# An antibody Fv against a RidA family protein

Our target is a RidA family protein from Pseudomonadota: MTLQKKLHRSGPYADLFSQGVQVDNTLYLAGQVGMDDSGSIPDDLLSQMTLAYQNVASVLAEFGAGMDNIVDETWFVTDVNDCMAQVEALFTQRHMIYGKAPEVSQTLVQIGALVDPALKIEIKCIAVLG

Our starting binder is an antibody Fv: VH: QVQLQESGPGLVAPSQSLSITCTVSGFSLTDYSMNWVRQPPGKGLEWLGMILFDGSTSYNSALKSRLSISKDNSKSQVFLKMNSLHTDDTARYYCARGLVGSGSYWGQGTTLTVSS VL: DIVLTQSPASLSASVGETVTITCRASGNVNNILAWYQQKQGKSPQLLVYYTNFLADGVPSRFSGSGSGTQYSLKINSLQPDDFGSYYCQHSYYNRVTFGGGTKLEIK

Structure prediction before any mutation:
Amino acid sequence: MTLQKKLHRSGPYADLFSQGVQVDNTLYLAGQVGMDDSGSIPDDLLSQMTLAYQNVASVLAEFGAGMDNIVDETWFVTDVNDCMAQVEALFTQRHMIYGKAPEVSQTLVQIGALVDPALKIEIKCIAVLG
Amino acid sequence: QVQLQESGPGLVAPSQSLSITCTVSGFSLTDYSMNWVRQPPGKGLEWLGMILFDGSTSYNSALKSRLSISKDNSKSQVFLKMNSLHTDDTARYYCARGLVGSGSYWGQGTTLTVSS
Amino acid sequence: DIVLTQSPASLSASVGETVTITCRASGNVNNILAWYQQKQGKSPQLLVYYTNFLADGVPSRFSGSGSGTQYSLKINSLQPDDFGSYYCQHSYYNRVTFGGGTKLEIK
């Protein structure tokens, strides 16, 4: 069986890797960070998480998919204690972003660093087309 | 499919209490958060509060002392209660699902008139 | 809480014209800004979410833009069906705020 890949490349790292890769009905998304179209990074974790999800949604849209197609996500955070101190606000906003209680598996882990020291979170998702 | 329908008393005297029910179908209240929004005649939309899927609540700061939102998941009903009514509370009252992201469903609203 | 200030409060325009409605936030809303359309006697309907994503079924002549505290809804080539009121809306965690509205009248 020959593996058929549908690729999408955008943003500042488009020359280095694909931001989305589709194989059959499965989408593998590159991790997204809390950076807007101008390259600005909000200071607070909640705003960064919100922008990261908006960036996930933008890549999904290139494949005709939406947030309801996500089945798995990983949160890479630079400070798990800061994250847990505001977990109610973060997960309430996440629920609102998905539009309902998300039907996704999740991993939340602390890491040593992200590519820019201002970044507090990166979100990696896998989605399935219906 | 997804349907939201408000029902309430229509006319209430000042200083009394309002109780409005939002009955939903096509989805579970254990999966979705619900909002109350009102609109006085000829005026804009005013968010009153929400009840999250887990039952926690949040209210408009200016109205918080007079508002209570609750739900009954098994009956698919969300309740808005407002005490100490004034004539300024005359409005059409809506329940709504999804005021974040791509999905938004609103009831047709129910009119409350607060008058002597 | 965030306060959203819309301008203009009302405007009239002819079919085929392009109009822009603005929404200014009292603080940075980080692109979490939606636009609703409400026709006379009807419930509000979502047009745009996250600043510039069109809701399902919304024509491409509608577009949203902005960042930080300044946001706009642009309607190209106005159609008769576009008259009504428009509201911007922001939500953050467990808080929701609407703008004061803009009434669009078509001649």
């Amino acid at each position: 069986m020959t593996l058929q890949k549908k690729l999408h490349r955008s943003g500042p790292y488009a020359d280095l890797f694909s931001q989305g890769v589709q194989v059959d009905n499965t989408l593998y998304l590159a991790g997204q960070v809390g950076m807007d179209d101008s390259g600005s990074i909000p200071d607070d974790l909640l705003s960064q998480m919100t922008l990261a999800y908006q960036n996930v949604a933008s890549v999904l849209a290139e494949f005709g998919a939406g947030m309801d197609n996500i089945v798995d996500e990983t949160w890479f955070v630079t400070d798990v204690n800061d994250c847990m101190a505001q977990v109610e606000a973060l997960f309430t906003q996440r629920h609102m972003i998905y539009g309902k209680a998300p039907e996704v598996s999740q991993t939340l882990v602390q890491i040593g660093a992200l590519v820019d020291p201002a970044l507090k979170i990166e979100i990696k998702c896998i989605a399935v087309l219906g | 499919q997804v349907q939201l329908q408000e029902s309430g008393p229509g006319l209430v005297a000042p200083s009394q209490s309002l109780s409005i029910t939002c009955t939903v179908s096509g989805f579970s209240l254990t999966d979705y958060s619900m909002n109350w929004v009102r609109q006085p005649p000829g005026k804009g939309l005013e968010w009153l509060g929400m009840i999250l899927f887990d039952g926690s609540t949040s209210y408009n700061s200016a109205l918080k002392s007079r508002l209570s939102i609750s739900k009954d998941n098994s009956k698919s009903q969300v309740f808005l209660k407002m005490n100490s009514l004034h004539t300024d509370d005359t409005a059409r009252y809506y329940c709504a699902r999804g005021l974040v992201g791509s999905g938004s469903y609103w009831g047709q609203g129910t009119t409350l008139t607060v008058s002597s | 809480d965030i306060v959203l200030t819309q301008s203009p409060a009302s405007l009239s325009a002819s079919v085929g014209e392009t109009v822009t409605i603005t929404c200014r936030a009292s603080g940075n809303v980080n692109n979490i800004l939606a636009w609703y359309q409400q026709k006379q006697g009807k419930s509000p309907q979502l047009l745009v979410y996250y600043t510039n994503f069109l809701a399902d079924g919304v024509p491409s002549r509608f577009s949203g833009s902005g960042s930080g505290t300044q946001y706009s809804l642009k309607i190209n080539s106005l159609q008769p069906d576009d008259f009504g009121s428009y509201y911007c809306q922001h939500s953050y965690y467990n808080r929701v705020t609407f703008g004061g509205g803009t009434k669009l009248e078509i001649k």

Read every structure and outcome here as a computed prediction, since nothing is measured. Binder residues carry HC or LC, for heavy or light chain, and are numbered sequentially along each chain. All other residues are the target's.

The site covers two helical stretches, L46 to A61 and E88 to Y98, plus nearby loops. The heavy chain starts over T92 to A101, while the light chain lies along the first stretch and reaches across to E88 and Q93.

## Around the target's H95 and M96

When HC L52→I and HC G101→I are introduced, the predicted complex is weaker. HC L52 rests against T92, while HC G101 has no lasting contact. The variant cannot be placed reliably, so we cannot say which replacement is responsible.

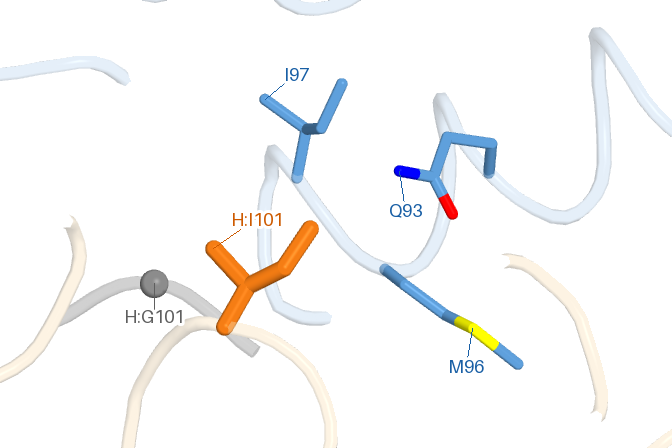
HC G101→I near Q93, M96 and I97, with the old side chain gray, the new one orange and target residues blue. These views use one predicted model apiece and draw its polar contacts as dashes; the text follows the consensus of the predictions, so the two can differ.

Put simply, HC F53→H with LC Y50→L makes the modelled binder stick far less tightly. The original rings lie against H95 and Q54, respectively. Losing aromatic surface may matter, but the variant's position is too uncertain to tell.

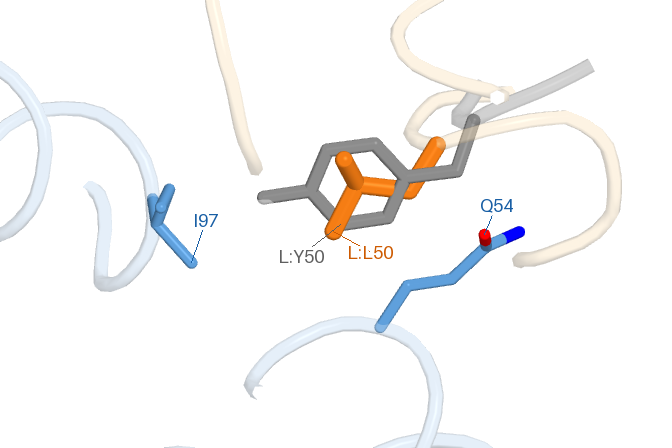
LC Y50→L beside Q54 and I97.

The HC S33→Y variant is predicted to associate more readily than the running best. Serine hydrogen-bonds to H95; tyrosine instead spreads across H95, M96 and G99. Covering this patch with a broad ring appears to be worth more than the small polar contact. We carry it forward.

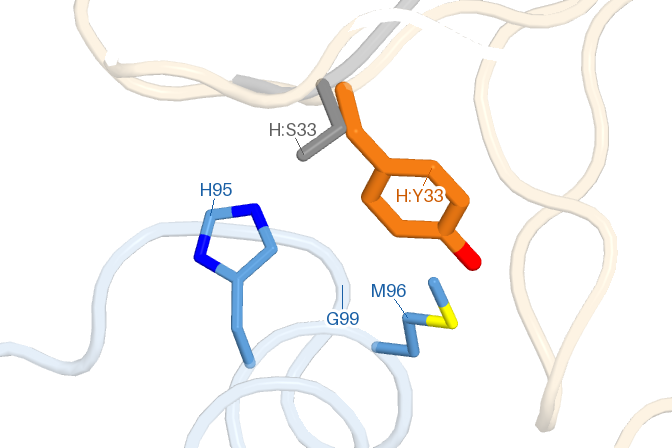
HC S33→Y with H95, M96 and G99.

Introducing HC L99→A lowers the computed affinity. Neither side chain holds a steady contact with the target, and LC N31 even gains a hydrogen bond to Q54. The contacts don't explain the loss; perhaps leucine supports the shape of its loop.

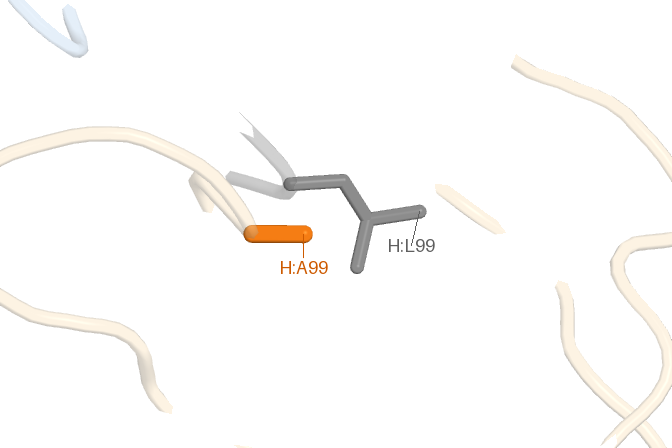
HC L99→A, with no target residue near enough to draw.

Versus the running best, HC Y33→L with HC M50→F is predicted to bind far worse. Both original residues touch M96, and the variant has no dependable placement. Removing one ring and adding another nearby may spoil their shared fit.

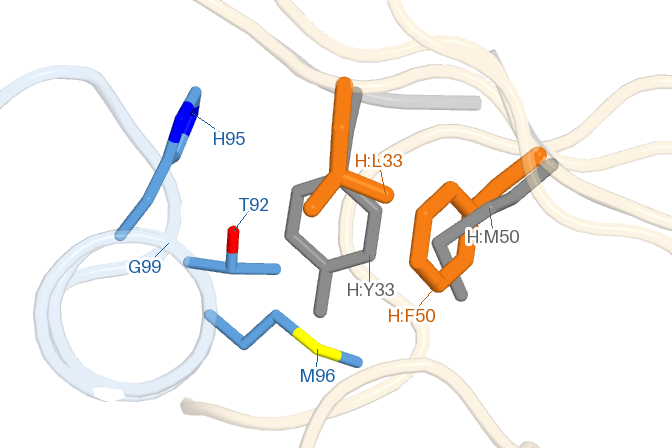
HC Y33→L and HC M50→F near T92, H95, M96 and G99.

When HC D31→S and HC Y33→V are introduced, the modelled complex is much weaker, and its arrangement is unresolved. HC D31 bonds to A101 backbone to backbone, which serine could also do in principle. That makes the lost tyrosine the likelier cause, though we haven't separated them.

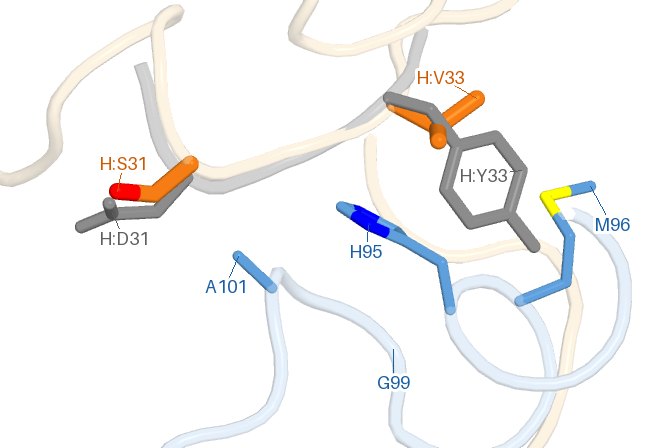
HC D31→S and HC Y33→V near H95, M96, G99 and A101.

Put simply, HC L52→W is expected to make the binder stick far less tightly. Leucine's contact with T92 gives way to no trustworthy arrangement. Together with the earlier isoleucine variant, this suggests a space sensitive to side-chain shape.

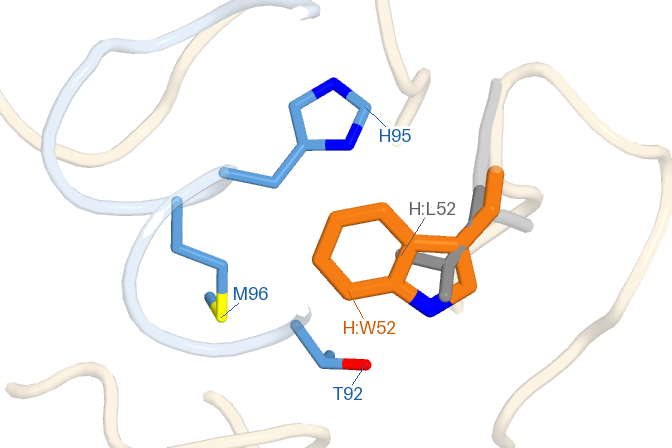
HC L52→W near T92, H95 and M96.

## Between the two helical stretches

The variant with HC V100→Q and LC Y92→D is predicted to associate more readily. HC V100 touches M96 and I97, whereas glutamine makes no steady contact. LC Y92 touches L46 and hydrogen-bonds to D44, whereas aspartate only grazes Q93 and M96.

Meanwhile, LC N30 gains contact with T50, LC Y50 with I97, and LC Y93 with L46. The neighbors may be settling closer, but neither replacement can take the credit alone. We keep both.

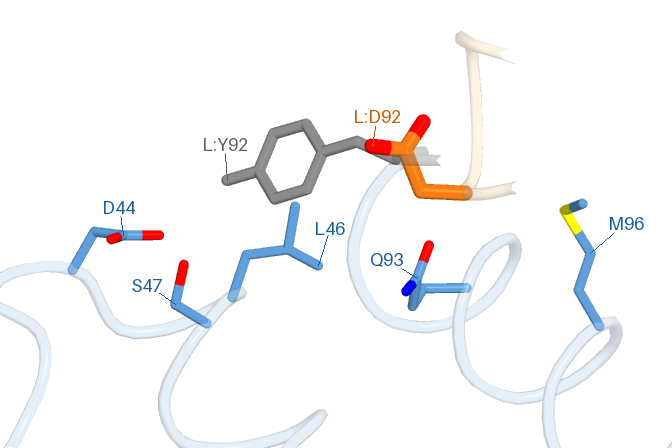
LC Y92→D among D44, L46, S47, Q93 and M96.

Introducing HC Y33→S sharply lowers the predicted affinity. The ring's contacts with H95 and M96 vanish, and serine does not recover its original hydrogen bond. HC M50 also loses M96, and LC N30 loses T50, so the tyrosine seems to steady the wider interface.

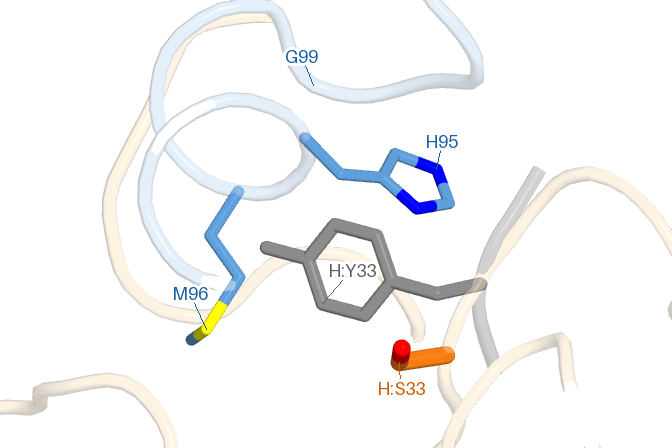
HC Y33→S beside H95, M96 and G99.

Versus the running best, LC I32→L binds far better in the prediction. Both isomers touch T50, but LC Y50 now lies against the target's Y53 and gains hydrogen bonds to the backbone of T50 and Q54. Leucine branches farther from the main chain, which may let that tyrosine seat itself. The leucine stays.

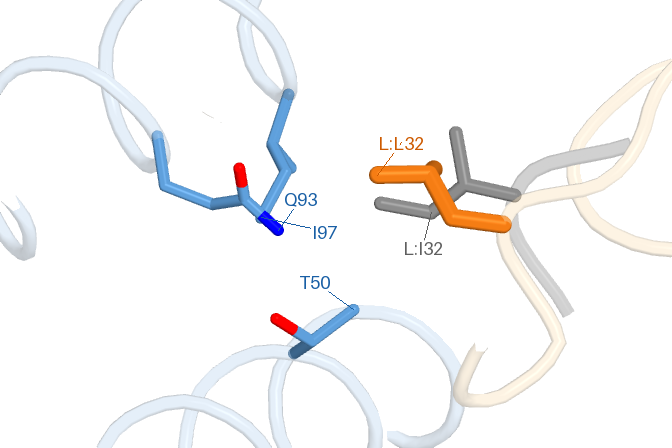
LC I32→L with T50, Q93 and I97.

When LC Y93→L is introduced, the computed complex is much weaker. Tyrosine spans L46, A89, T92 and Q93. Leucine keeps only the A89 contact and the backbone hydrogen bond to Q93, so it probably lacks the reach to bridge both stretches.

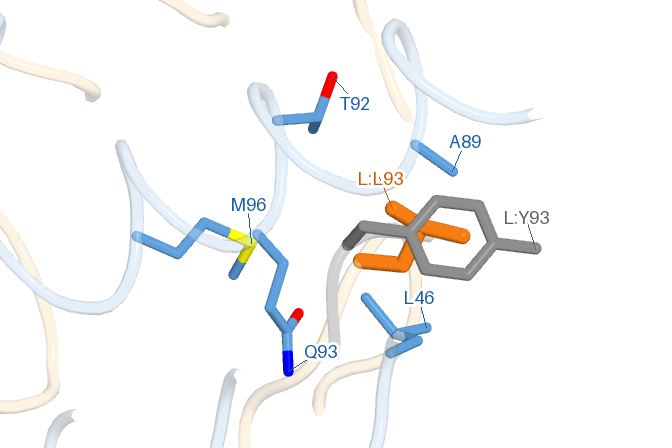
LC Y93→L among L46, A89, T92, Q93 and M96.

Put simply, HC F53→I with LC N30→Y makes the modelled binder stick far less tightly. Isoleucine still touches H95. The new tyrosine reaches P42 and stays against S47 and L51, but gives up asparagine's hydrogen bond to S47 and its contact with T50. Either replacement could be costly.

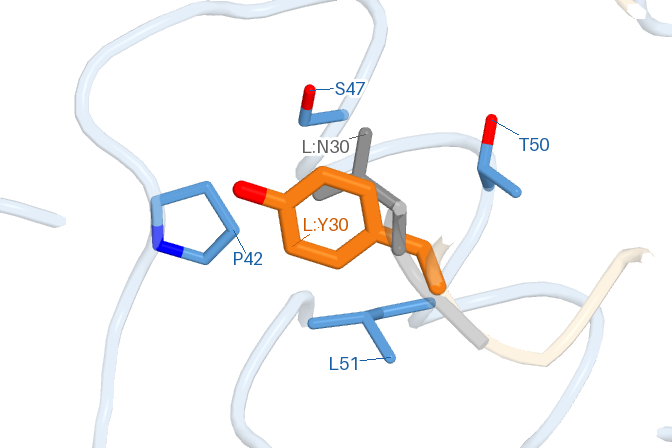
LC N30→Y near P42, S47, T50 and L51.

## The heavy chain near the target's E88

The HC S58→V variant is expected to associate about as readily as the running best. Neither residue engages the target consistently, which fits the lack of effect. We stay with serine.

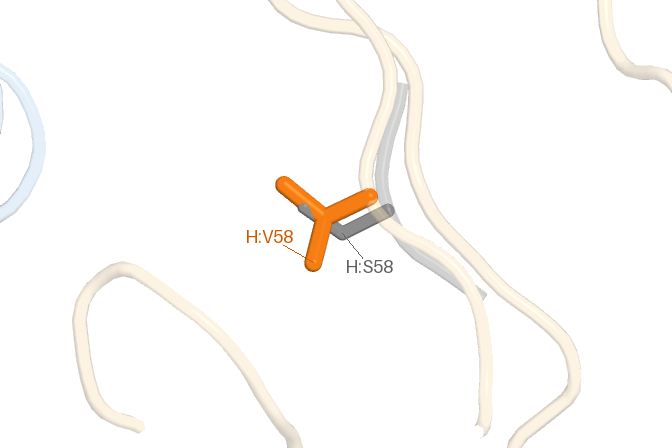
HC S58→V, with no target residue within drawing range.

Introducing HC S56→K together with HC S58→V raises the predicted affinity. Neither serine has a stable contact, nor does valine, but lysine brushes E88. Farther off, HC Q100 now rests on I97 and hydrogen-bonds to the backbone of M96 and I97.

Since valine alone changes little, lysine is the likely contributor, perhaps through attraction to the negative glutamate. Both go forward.

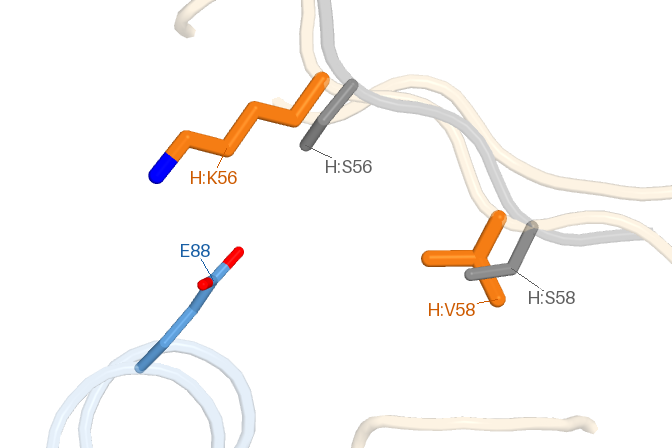
HC S56→K and HC S58→V, shown with E88.

## The target's Q54, Q93 and H95

Versus the running best, HC F53→L with LC N31→L is predicted to bind far worse. The heavy-chain leucine retains H95 and A101. The light-chain leucine retains L51 and Q54, but cannot make asparagine's hydrogen bond to Q54.

HC Q100 also loses its hold on M96 and I97. New contacts, from HC L52 to T92, LC N52 to Q54 and LC F53 to A61, evidently don't compensate.

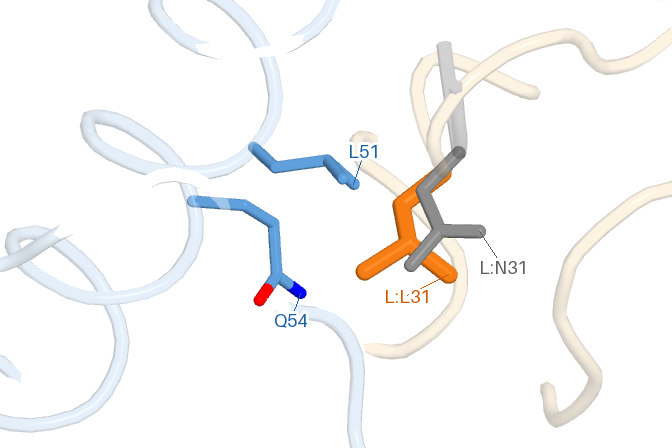
LC N31→L beside L51 and Q54.

When LC N31→Y is introduced alone, the modelled complex is much weaker. The ring touches L51 and Q54 and reaches D36, yet the Q54 hydrogen bond and the HC Q100 contacts disappear again. A small amide apparently suits Q54 better than extra bulk does.

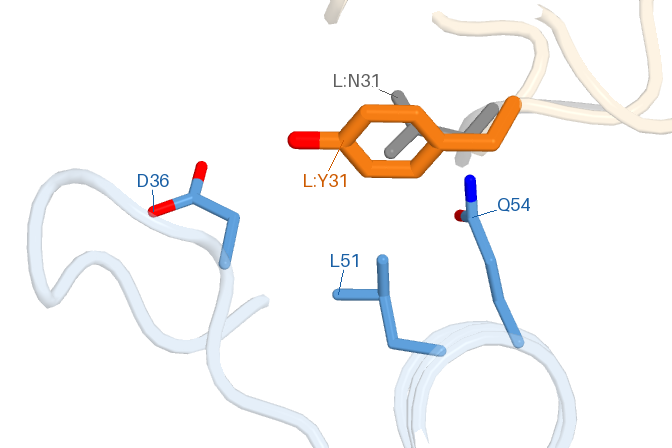
LC N31→Y with D36, L51 and Q54.

Put simply, HC F53→Y with LC Y93→N is expected to make the binder stick less tightly. The new tyrosine keeps H95 but loses A101. Asparagine keeps A89, T92 and Q93, including the backbone bond, but like leucine it misses L46.

HC Q100 lets go here too, while HC Y32 gains G99 and HC L52 gains T92. We cannot divide the loss between the replacements.

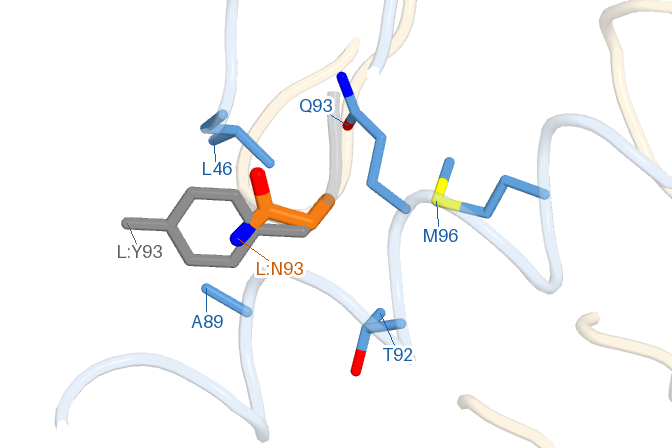
LC Y93→N among L46, A89, T92, Q93 and M96.

## What this target wants

The best design carries HC S33→Y, HC S56→K, HC S58→V, HC V100→Q, LC I32→L and LC Y92→D. It is predicted to bind far better than the start, with a confidently modelled interface.

Its sequence is: VH: QVQLQESGPGLVAPSQSLSITCTVSGFSLTDYYMNWVRQPPGKGLEWLGMILFDGKTVYNSALKSRLSISKDNSKSQVFLKMNSLHTDDTARYYCARGLQGSGSYWGQGTTLTVSS VL: DIVLTQSPASLSASVGETVTITCRASGNVNNLLAWYQQKQGKSPQLLVYYTNFLADGVPSRFSGSGSGTQYSLKINSLQPDDFGSYYCQHSDYNRVTFGGGTKLEIK

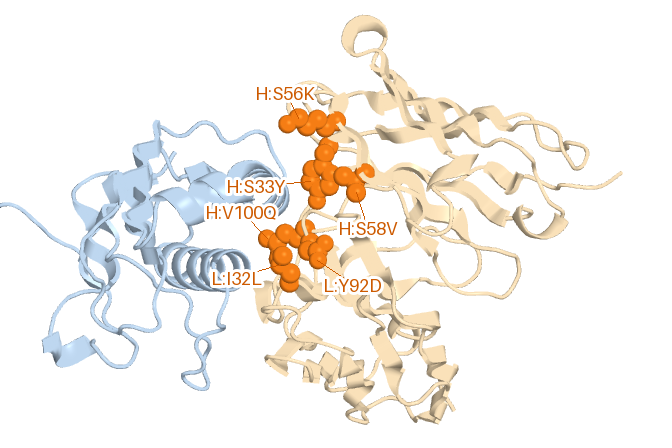
The whole final complex, with the target pale blue, the binder pale orange and side chains that differ from the start as orange spheres.

The predictions favor broad aromatic rings in two places: HC Y33 over H95, M96 and G99, and LC Y93 bridging L46 to the stretch from A89 to Q93. Against T50 they favor leucine at LC 32, which seems to help LC Y50 hydrogen-bond to the target's backbone. Beside Q54, they favor the small amide of LC N31.

Other preferences are less certain because they come from paired replacements. These are phenylalanine at HC 53 against H95, asparagine at LC 30 bonding to S47, a positive charge at HC 56 near E88, and HC Q100 together with LC D92.

The predictions argue against shrinking HC Y33 or LC Y93, putting a large ring at HC 52 or LC 31, and trimming HC L99 to alanine, even though it makes no steady contact with the target.